User: Which surface does this antibody Fv cover on its target, a tetratricopeptide repeat protein from Brachyspira murdochii?

Target: NKDLKIDPNHIKSYNNRGMIKYDMVFFEDAIKDYDRAIELDNNYFEAYFNRANAEYSLKMYKEALKDYKKALELDTTNNTVIENIKNIEDELDLK

Starting Fv: VH: QVQLQQPGAELVKPGASVKLSCKASGYTFTDSLMHWVKQRPGRGLEWIGRIIVINGDTAYNEKFKSKATLQVDKPSSTAYMQLSSLTSEDSAVYYCARFLYGPYGALDYWGQGTTLTVSS VL: QAVVTQESALTTSPGETVTLTCRSSTGAITTANGVNWVQEKPDHLFTGLIGGKNNRVPGVPARFSGSLIGDKAALTITGGQTEDEAIYFCALFYPRSWVFGGGTKLTVL

A model of the two together, with the target as the first chain:
């Protein structure tokens, strides 16, 4: 009997490690950890949100926008995500 | 030429709030973090917190989480720190310091500080 | 909270080499601590000297260098000058915070 469930603590560990690297201003390295968390659970709100924050800090606007929009799909009422989407769209002048 | 301009002095009454400014020039404001540091004579330097300018994300020293609020205004290239519920313990010189992104960044440029005096 | 410790005062002479140290209460200092060295001169004039991985801030004289020695971080001034008389702070990154050392007053006689 194979158990196909992914260990939630393993996913959380990658996200938490990324958050430490983000606080150290190692944004590229943080993104790699968030990538691993998302590979293990592609519906993990925190990892998309956190990856978007790191991408935004690197001025990777198109990547950040994509990740914030995915995060908004997972939590449709998050005001911080909504505000960040608007701010990036204004920066890109998407008209 | 990088400059961080702070007012020289602020005089406030206990219980009030104050908003200290730090106007940046000579570089791209959104490429940086802004740190805030408290200095009292004989007490050295205390890190208050930092804000990532581009996205507004903050981190605080636990000691200051209920005291300080960091903000930026990107159009004016100005960072702000609001200090609330002032007491005499808040009398100090407050500095802003730039942390420029990079593989291993540095607190390279500092403002000259605002001397805050909390007195009735 | 971590405590960061520095010599309170050191004296040197022009042309001499002096080393200032910085110690963490939590253990050996590594590159993960993002060691920063900052100089304070009179009238609250602060300037950064050394950033993470001991990178010298552009424009800082080559006589200033940072290193990790044993469990400590070190700032070495090779061939010190009279204008190097100042207070020197180290700052260490810990997850979610920065902690400054008490500062070393360097006198150049």
């Amino acid at each position: 009997n194979k158990d196909l469930k992914i260990d939630p603590n393993h996913i959380k560990s990658y996200n938490n490690r990324g958050m430490i690297k983000y606080d150290m201003v190692f944004f590229e390295d943080a993104i790699k950890d968030y990538d691993r968390a998302i590979e293990l659970d592609n519906n993990y709100f925190e990892a998309y949100f956190n990856r978007a924050n790191a991408e935004y800090s690197l001025k990777m606007y198109k990547e950040a926008l994509k990740d914030y929009k995915k995060a908004l799909e997972l939590d449709t009422t998050n005001n911080t995500v909504i505000e960040n989407i608007k701010n990036i769209e204004d920066e890109l002048d998407l008209k | 030429q990088v400059q961080l301009q702070q007012p020289g002095a602020e005089l406030v009454k206990p219980g009030a709030s104050v908003k200290l400014s730090c106007k940046a020039s000579g570089y791209t404001f959104t490429d940086s973090l802004m740190h805030w540091v408290k200095q009292r004579p004989g007490r050295g330097l205390e890190w208050i917190g930092r804000i990532i300018v581009i996205n507004g994300d903050t981190a605080y020293n636990e000691k200051f989480k209920s005291k300080a609020t960091l903000q930026v205004d990107k159009p004016s290239s100005t960072a702000y720190m609001q200090l609330s519920s002032l007491t005499s313990e808040d009398s100090a010189v407050y500095y802003c310091a730039r942390f420029l992104y990079g593989p291993y960044g540095a607190l390279d440029y500092w403002g000259q500080g605002t001397t805050l005096t909390v007195s009735s | 909270q971590a405590v960061v410790t520095q010599e309170s005062a050191l004296t040197t002479s022009p042309g001499e080499t002096v080393t200032l140290t910085c110690r963490s209460s939590t253990g050996a200092i590594t590159t993960a601590n993002g060691v920063n060295w900052v100089q304070e001169k009179p009238d609250h004039l602060f300037t950064g000297l050394i950033g993470g991985k001991n990178n010298r801030v552009p424009g800082v004289p080559a006589r200033f260098s940072g290193s990790l020695i044993g469990d400590k971080a070190a700032l070495t001034i090779t061939g010190g000058q009279t204008e190097d008389e100042a207070i020197y702070f180290c700052a260490l990154f810990y997850p979610r915070s920065w902690v400054f050392g008490g500062g070393t007053k360097l006198t150049v006689l």

Model: It covers a nonpolar patch around the loop residues Val25 and Phe26, plus neighboring helices bearing Tyr22, Asp23 and Ser57, with Lys59 nearby. All structures and binding outcomes here are computed, not measured. Antibody residues are marked HC (heavy chain) or LC (light chain) and numbered sequentially along each chain; unmarked residues are the target's.

User: Rank HC p.Ile52Asn/HC p.Tyr101Phe/LC p.Phe93Ser against the starting design: which binds more strongly?

Model: The mutant is predicted to be far stronger and becomes the best design so far. In CDR-H2, HC Asn52 trades packing against Tyr22 and Phe27 for hydrogen bonds to Tyr22 and Ser57. In CDR-H3, HC Phe101 keeps Val25 and Phe27 and adds Ser57. In CDR-L3, LC Ser93 only grazes Asp23 and Met24, where phenylalanine packed. Elsewhere, the HC Asn55 backbone bonds to Asn84, while HC Thr30 loses Lys59 and HC Tyr104 loses Phe26. Better polar pairing may help, but no substitution can be credited alone.

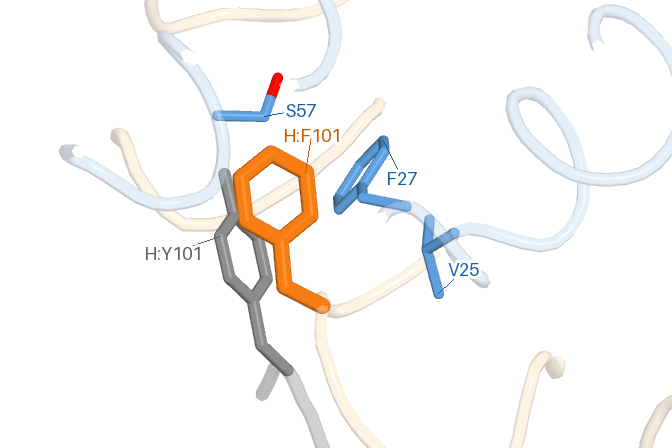
HC p.Tyr101Phe beside Val25, Phe27 and Ser57, with the old side chain gray, the new orange and target residues blue. The close-ups each come from a single predicted structure, whose polar contacts are dashed; a bond that most other predictions lack is treated as absent in the text.

User: Is LC p.Trp98Lys going to bind worse?

Model: Yes, far worse in the prediction. LC Trp98 in CDR-L3 only brushes Asp23, and the mutant cannot be placed reliably, so its contacts are unknown. So light a contact doesn't explain the loss; perhaps the ring supports the loop.

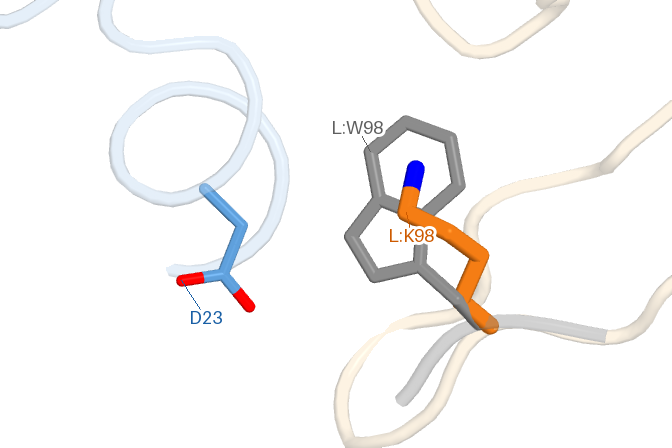
LC p.Trp98Lys near Asp23, overlaid on the earlier pose.

User: Does HC p.Leu33Asn/HC p.Pro103Val/LC p.Ser97Lys improve or worsen binding?

Model: It is predicted to worsen it greatly, leaving no dependable pose. HC Leu33 in CDR-H1 lies against Val25, which a polar amide may suit poorly. HC Pro103 makes no lasting contact and LC Ser97 skims Asp23, but either could affect loop shape.

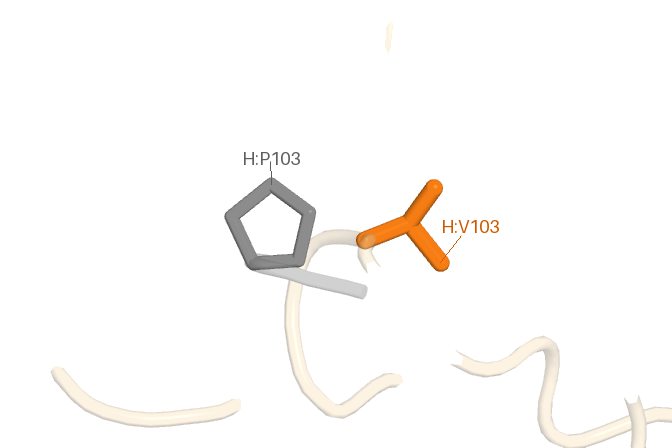
HC p.Pro103Val overlaid on the earlier pose, with no target residue nearby.

User: What is the expected outcome of HC p.Asp57Thr?

Model: Probably much weaker binding. HC Asp57 in CDR-H2 hydrogen-bonds to Tyr22 and rests against Asn53. The mutant's placement is uncertain, but neutral, branched threonine plausibly cannot replace the carboxylate as a partner for tyrosine's hydroxyl.

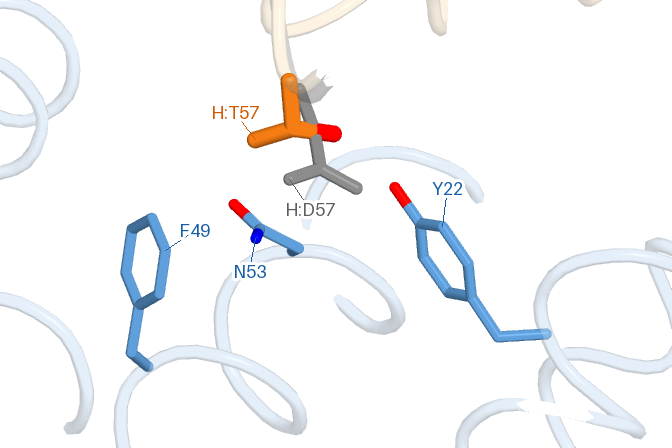
HC p.Asp57Thr near Tyr22 and Asn53, overlaid on the earlier pose.

User: Which ranks higher, HC p.Asn52Ile/HC p.Phe101Tyr/LC p.Tyr94Phe or the best design so far?

Model: The best design so far, by a wide predicted margin; the mutant has no trustworthy pose. It reverses both earlier HC substitutions, removing the amide that bonds to Tyr22 and Ser57, while LC Tyr94 had only skirted Ile20 and Asp23. This suggests that at least one of those HC substitutions matters.

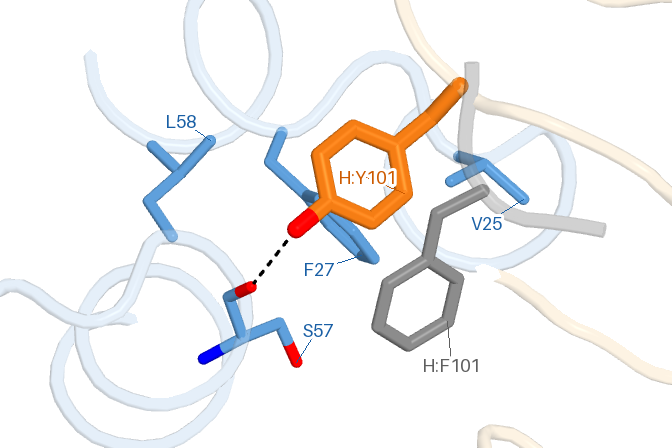
HC p.Phe101Tyr beside Val25, Phe27 and Ser57.

User: Will HC p.Phe99Trp/LC p.Tyr94Arg bind worse?

Model: Yes, much worse as modelled, with its position unresolved. HC Phe99 in CDR-H3 fits against Met24 and Val25, where tryptophan may be too large. The new charge at LC 94 could also contribute.

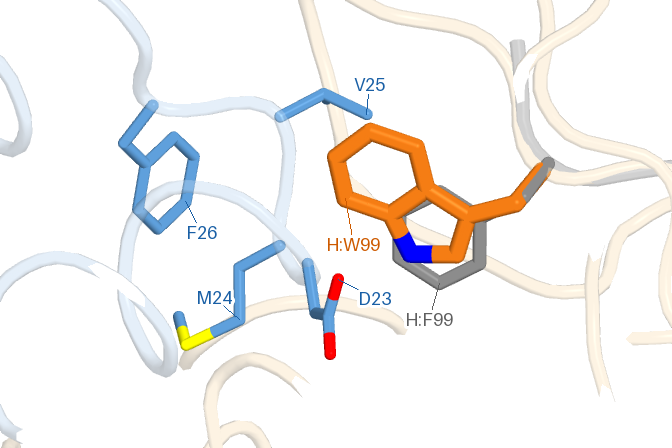
HC p.Phe99Trp near Met24 and Val25, overlaid on the earlier pose.

User: Does HC p.Asp31Glu/LC p.Arg96Met help or hurt?

Model: It is expected to hurt badly, and no reliable pose emerges. HC Asp31 in CDR-H1 forms a salt bridge with Lys59, and LC Arg96 in CDR-L3 leans on Met19. Glutamate keeps the charge but changes its reach, while methionine drops a charge; either could be responsible.

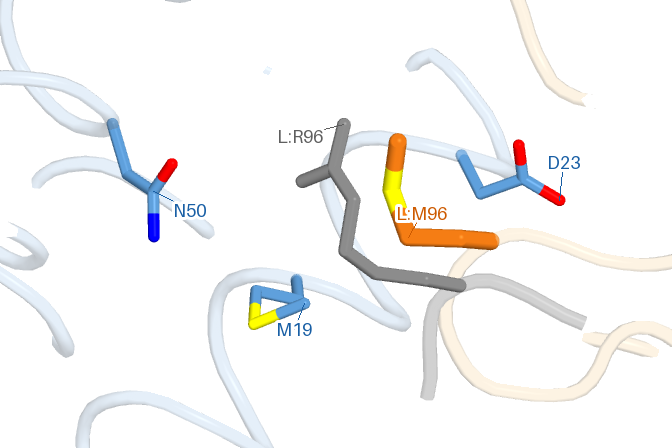
LC p.Arg96Met beside Met19 and Asp23.

User: What should I expect from HC p.Asp57Asn/HC p.Phe101Leu/HC p.Gly105Asn?

Model: Probably far weaker binding, with no settled arrangement. The mutant neutralizes Tyr22's aspartate partner, removes the ring against Val25 and Phe27, and adds a side chain where HC Gly105 passes close to Met24 and Val25. Their effects cannot be separated.

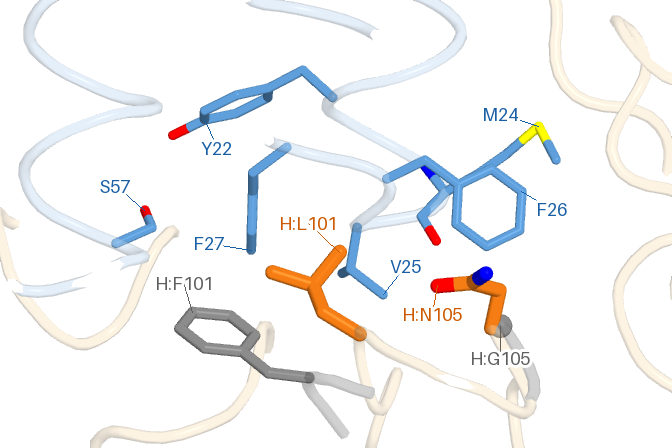
HC p.Phe101Leu/HC p.Gly105Asn near Met24, Val25 and Phe27, overlaid on the earlier pose.

User: How does LC p.Arg96Gln rank against the best design so far?

Model: Far below it in predicted binding, and without a credible pose. This isolates the arginine that lies against Met19. Glutamine, like methionine before it, is neutral and shorter, so charge or reach near acidic Asp23 may matter.

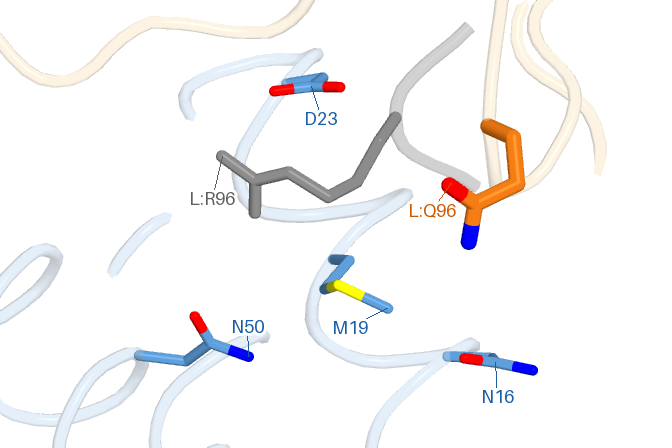
LC p.Arg96Gln near Met19 and Asp23, overlaid on the earlier pose.

User: Is HC p.Phe99Asn/HC p.Phe101Asp going to bind worse?

Model: Yes, the computed loss is large and the placement uncertain. Together these rings cover Met24, Val25 and Phe27. Small polar replacements would probably leave that greasy patch poorly covered.

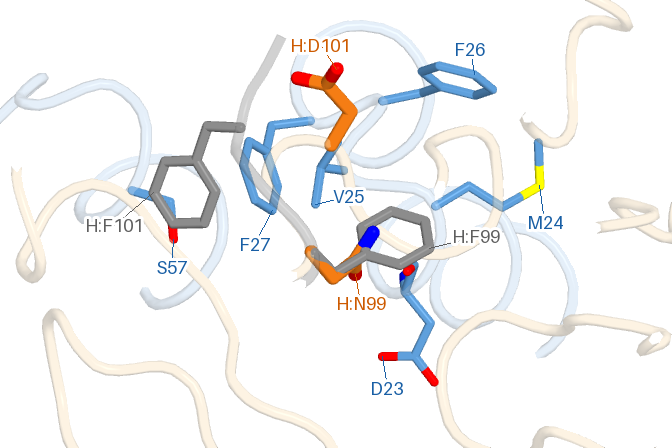
HC p.Phe99Asn/HC p.Phe101Asp near Met24, Val25 and Phe27, overlaid on the earlier pose.

User: Does LC p.Gly34Arg/LC p.Gly52Lys improve or worsen binding?

Model: It sharply worsens predicted binding, and no clear pose remains. LC Gly34 in CDR-L1 grazes Met24, while LC Gly52 in CDR-L2 has no consistent contact. Long, charged side chains may not fit in their place.

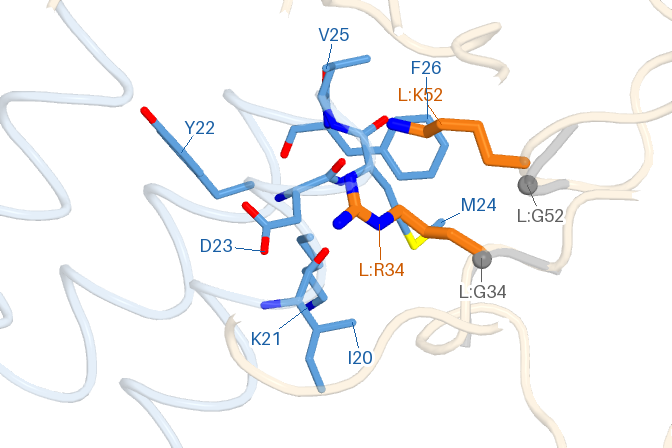
LC p.Gly34Arg/LC p.Gly52Lys near Met24 and Phe26, overlaid on the earlier pose.

User: What is the expected outcome of LC p.Ser93Tyr/LC p.Ser97Thr?

Model: Probably improved binding, making this the best design so far. Where serine hardly reached, LC Tyr93 presses against Asp23 and Met24 and hydrogen-bonds to Asp23. LC Thr97 gives up a faint Asp23 contact. LC Arg96 gains a salt bridge with Asp23 and LC Trp98 meets Met24, which HC Phe99 leaves. Tyrosine offers both a ring and a hydroxyl for this mixed surface, though neither substitution is tested alone.

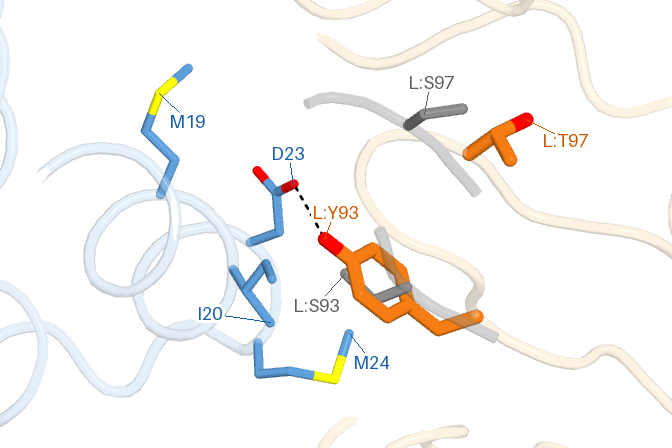
LC p.Ser93Tyr/LC p.Ser97Thr beside Ile20, Asp23 and Met24.

User: Rank HC p.Leu33Pro/HC p.Phe101Tyr against that design.

Model: The mutant is predicted to be far weaker, with no dependable placement. Both original residues touch Val25. Proline may distort CDR-H1, and tyrosine adds a hydroxyl beside a largely nonpolar patch; the cause is unresolved.

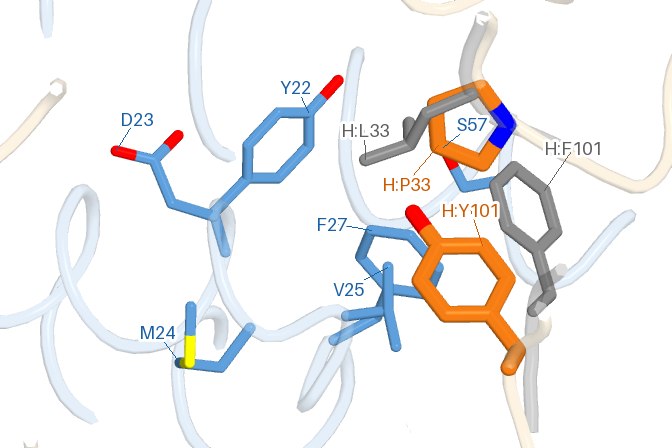
HC p.Leu33Pro/HC p.Phe101Tyr near Val25 and Phe27, overlaid on the earlier pose.

User: Will HC p.Leu33Phe/HC p.Arg50Leu bind worse?

Model: Yes, far worse by prediction, with the pose in doubt. Leucine cannot form the salt bridge from HC Arg50 in CDR-H2 to Asp23, and phenylalanine may also crowd Val25.

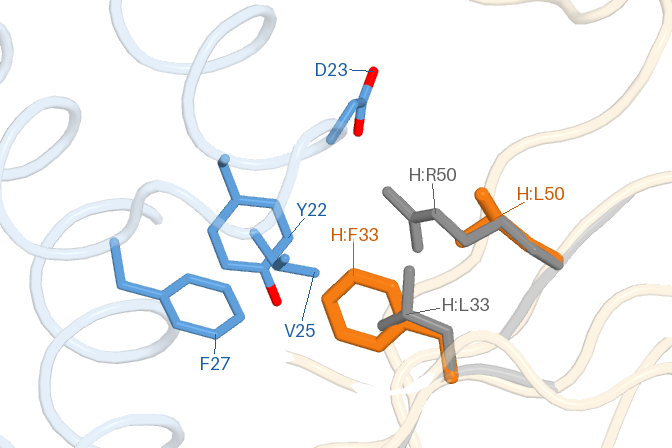
HC p.Leu33Phe/HC p.Arg50Leu near Asp23 and Val25, overlaid on the earlier pose.

User: Does HC p.Asp31Ser/HC p.Asn55Phe/HC p.Phe101Ile help or hurt?

Model: It hurts modelled binding greatly, leaving no convincing pose. It removes the charge facing Lys59 and the ring against Val25 and Phe27. It also puts bulk where HC Asn55 in CDR-H2 hydrogen-bonds to Tyr22, Ser57 and the Asn53 backbone. Any of these could matter.

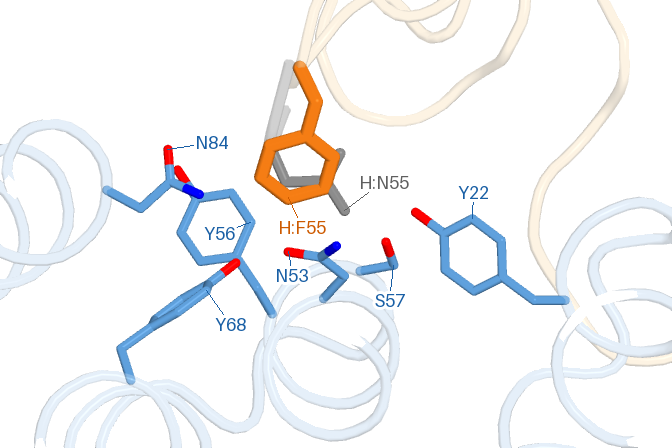
HC p.Asn55Phe beside Tyr22, Asn53 and Ser57.

User: What should I expect from HC p.Asp31Tyr?

Model: Probably much weaker binding, with no firm placement. Tyrosine cannot keep the salt bridge to Lys59. Since the glutamate and serine mutants also fared poorly, albeit with other changes, both charge and size may count.

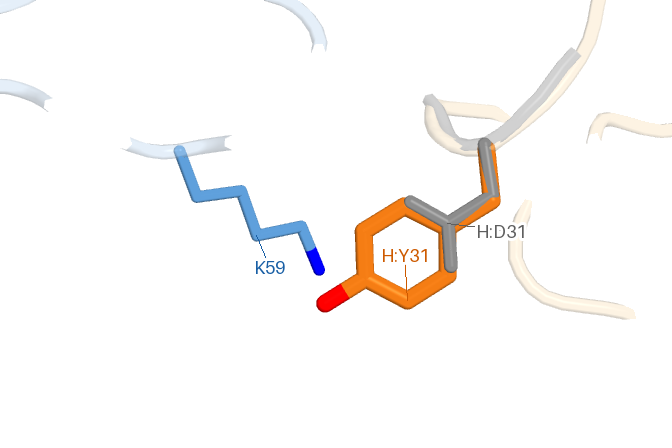
HC p.Asp31Tyr near Lys59, overlaid on the earlier pose.

User: Which is stronger, HC p.Asn55Ala or the best design so far?

Model: The mutant is predicted to be stronger and is carried forward. HC Ala55 loses the side-chain hydrogen bonds and the Tyr56 contact, but still rests on Asn53 and bonds through its backbone to Asn84. The contacts don't explain the gain; perhaps a small residue fits more easily, with HC Asn52 already serving Tyr22 and Ser57.

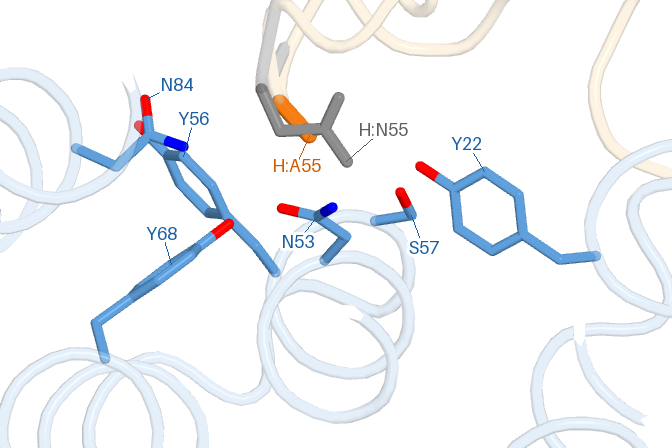
HC p.Asn55Ala beside Tyr22, Asn53, Ser57 and Asn84.

User: Which design is best overall?

Model: That one, carrying HC p.Ile52Asn/HC p.Asn55Ala/HC p.Tyr101Phe/LC p.Phe93Tyr/LC p.Ser97Thr. It has a confidently modelled interface and is predicted to bind far better than the start.

Final Fv: VH: QVQLQQPGAELVKPGASVKLSCKASGYTFTDSLMHWVKQRPGRGLEWIGRINVIAGDTAYNEKFKSKATLQVDKPSSTAYMQLSSLTSEDSAVYYCARFLFGPYGALDYWGQGTTLTVSS VL: QAVVTQESALTTSPGETVTLTCRSSTGAITTANGVNWVQEKPDHLFTGLIGGKNNRVPGVPARFSGSLIGDKAALTITGGQTEDEAIYFCALYYPRTWVFGGGTKLTVL

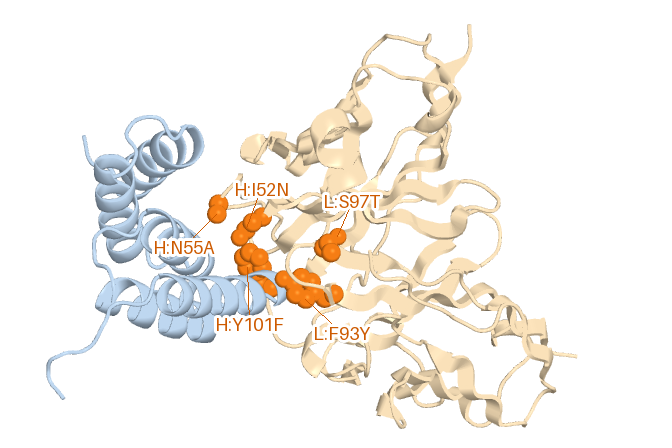
The final complex, with the target pale blue, the binder pale orange and side chains differing from the start as orange spheres.

User: So what does this target want from a binder?

Model: The predictions favor nonpolar cover for Val25 and Phe27, supplied by leucine at HC 33 and phenylalanines at HC 99 and HC 101, with LC Trp98 against Met24. Around that, they favor matched polar partners: HC Asp31 for Lys59, HC Asn52 for Tyr22 and Ser57, HC Asp57 for Tyr22, and HC Arg50, LC Arg96 and LC Tyr93 for Asp23. At HC 55, alanine beats asparagine despite making fewer hydrogen bonds.

The clearest things to avoid, each tested alone, are tyrosine at HC 31, threonine at HC 57, glutamine at LC 96 and lysine at LC 98. Less certainly, since they come in combinations, the predictions disfavor polar residues over the Val25 patch and bulky replacements for nearby glycines.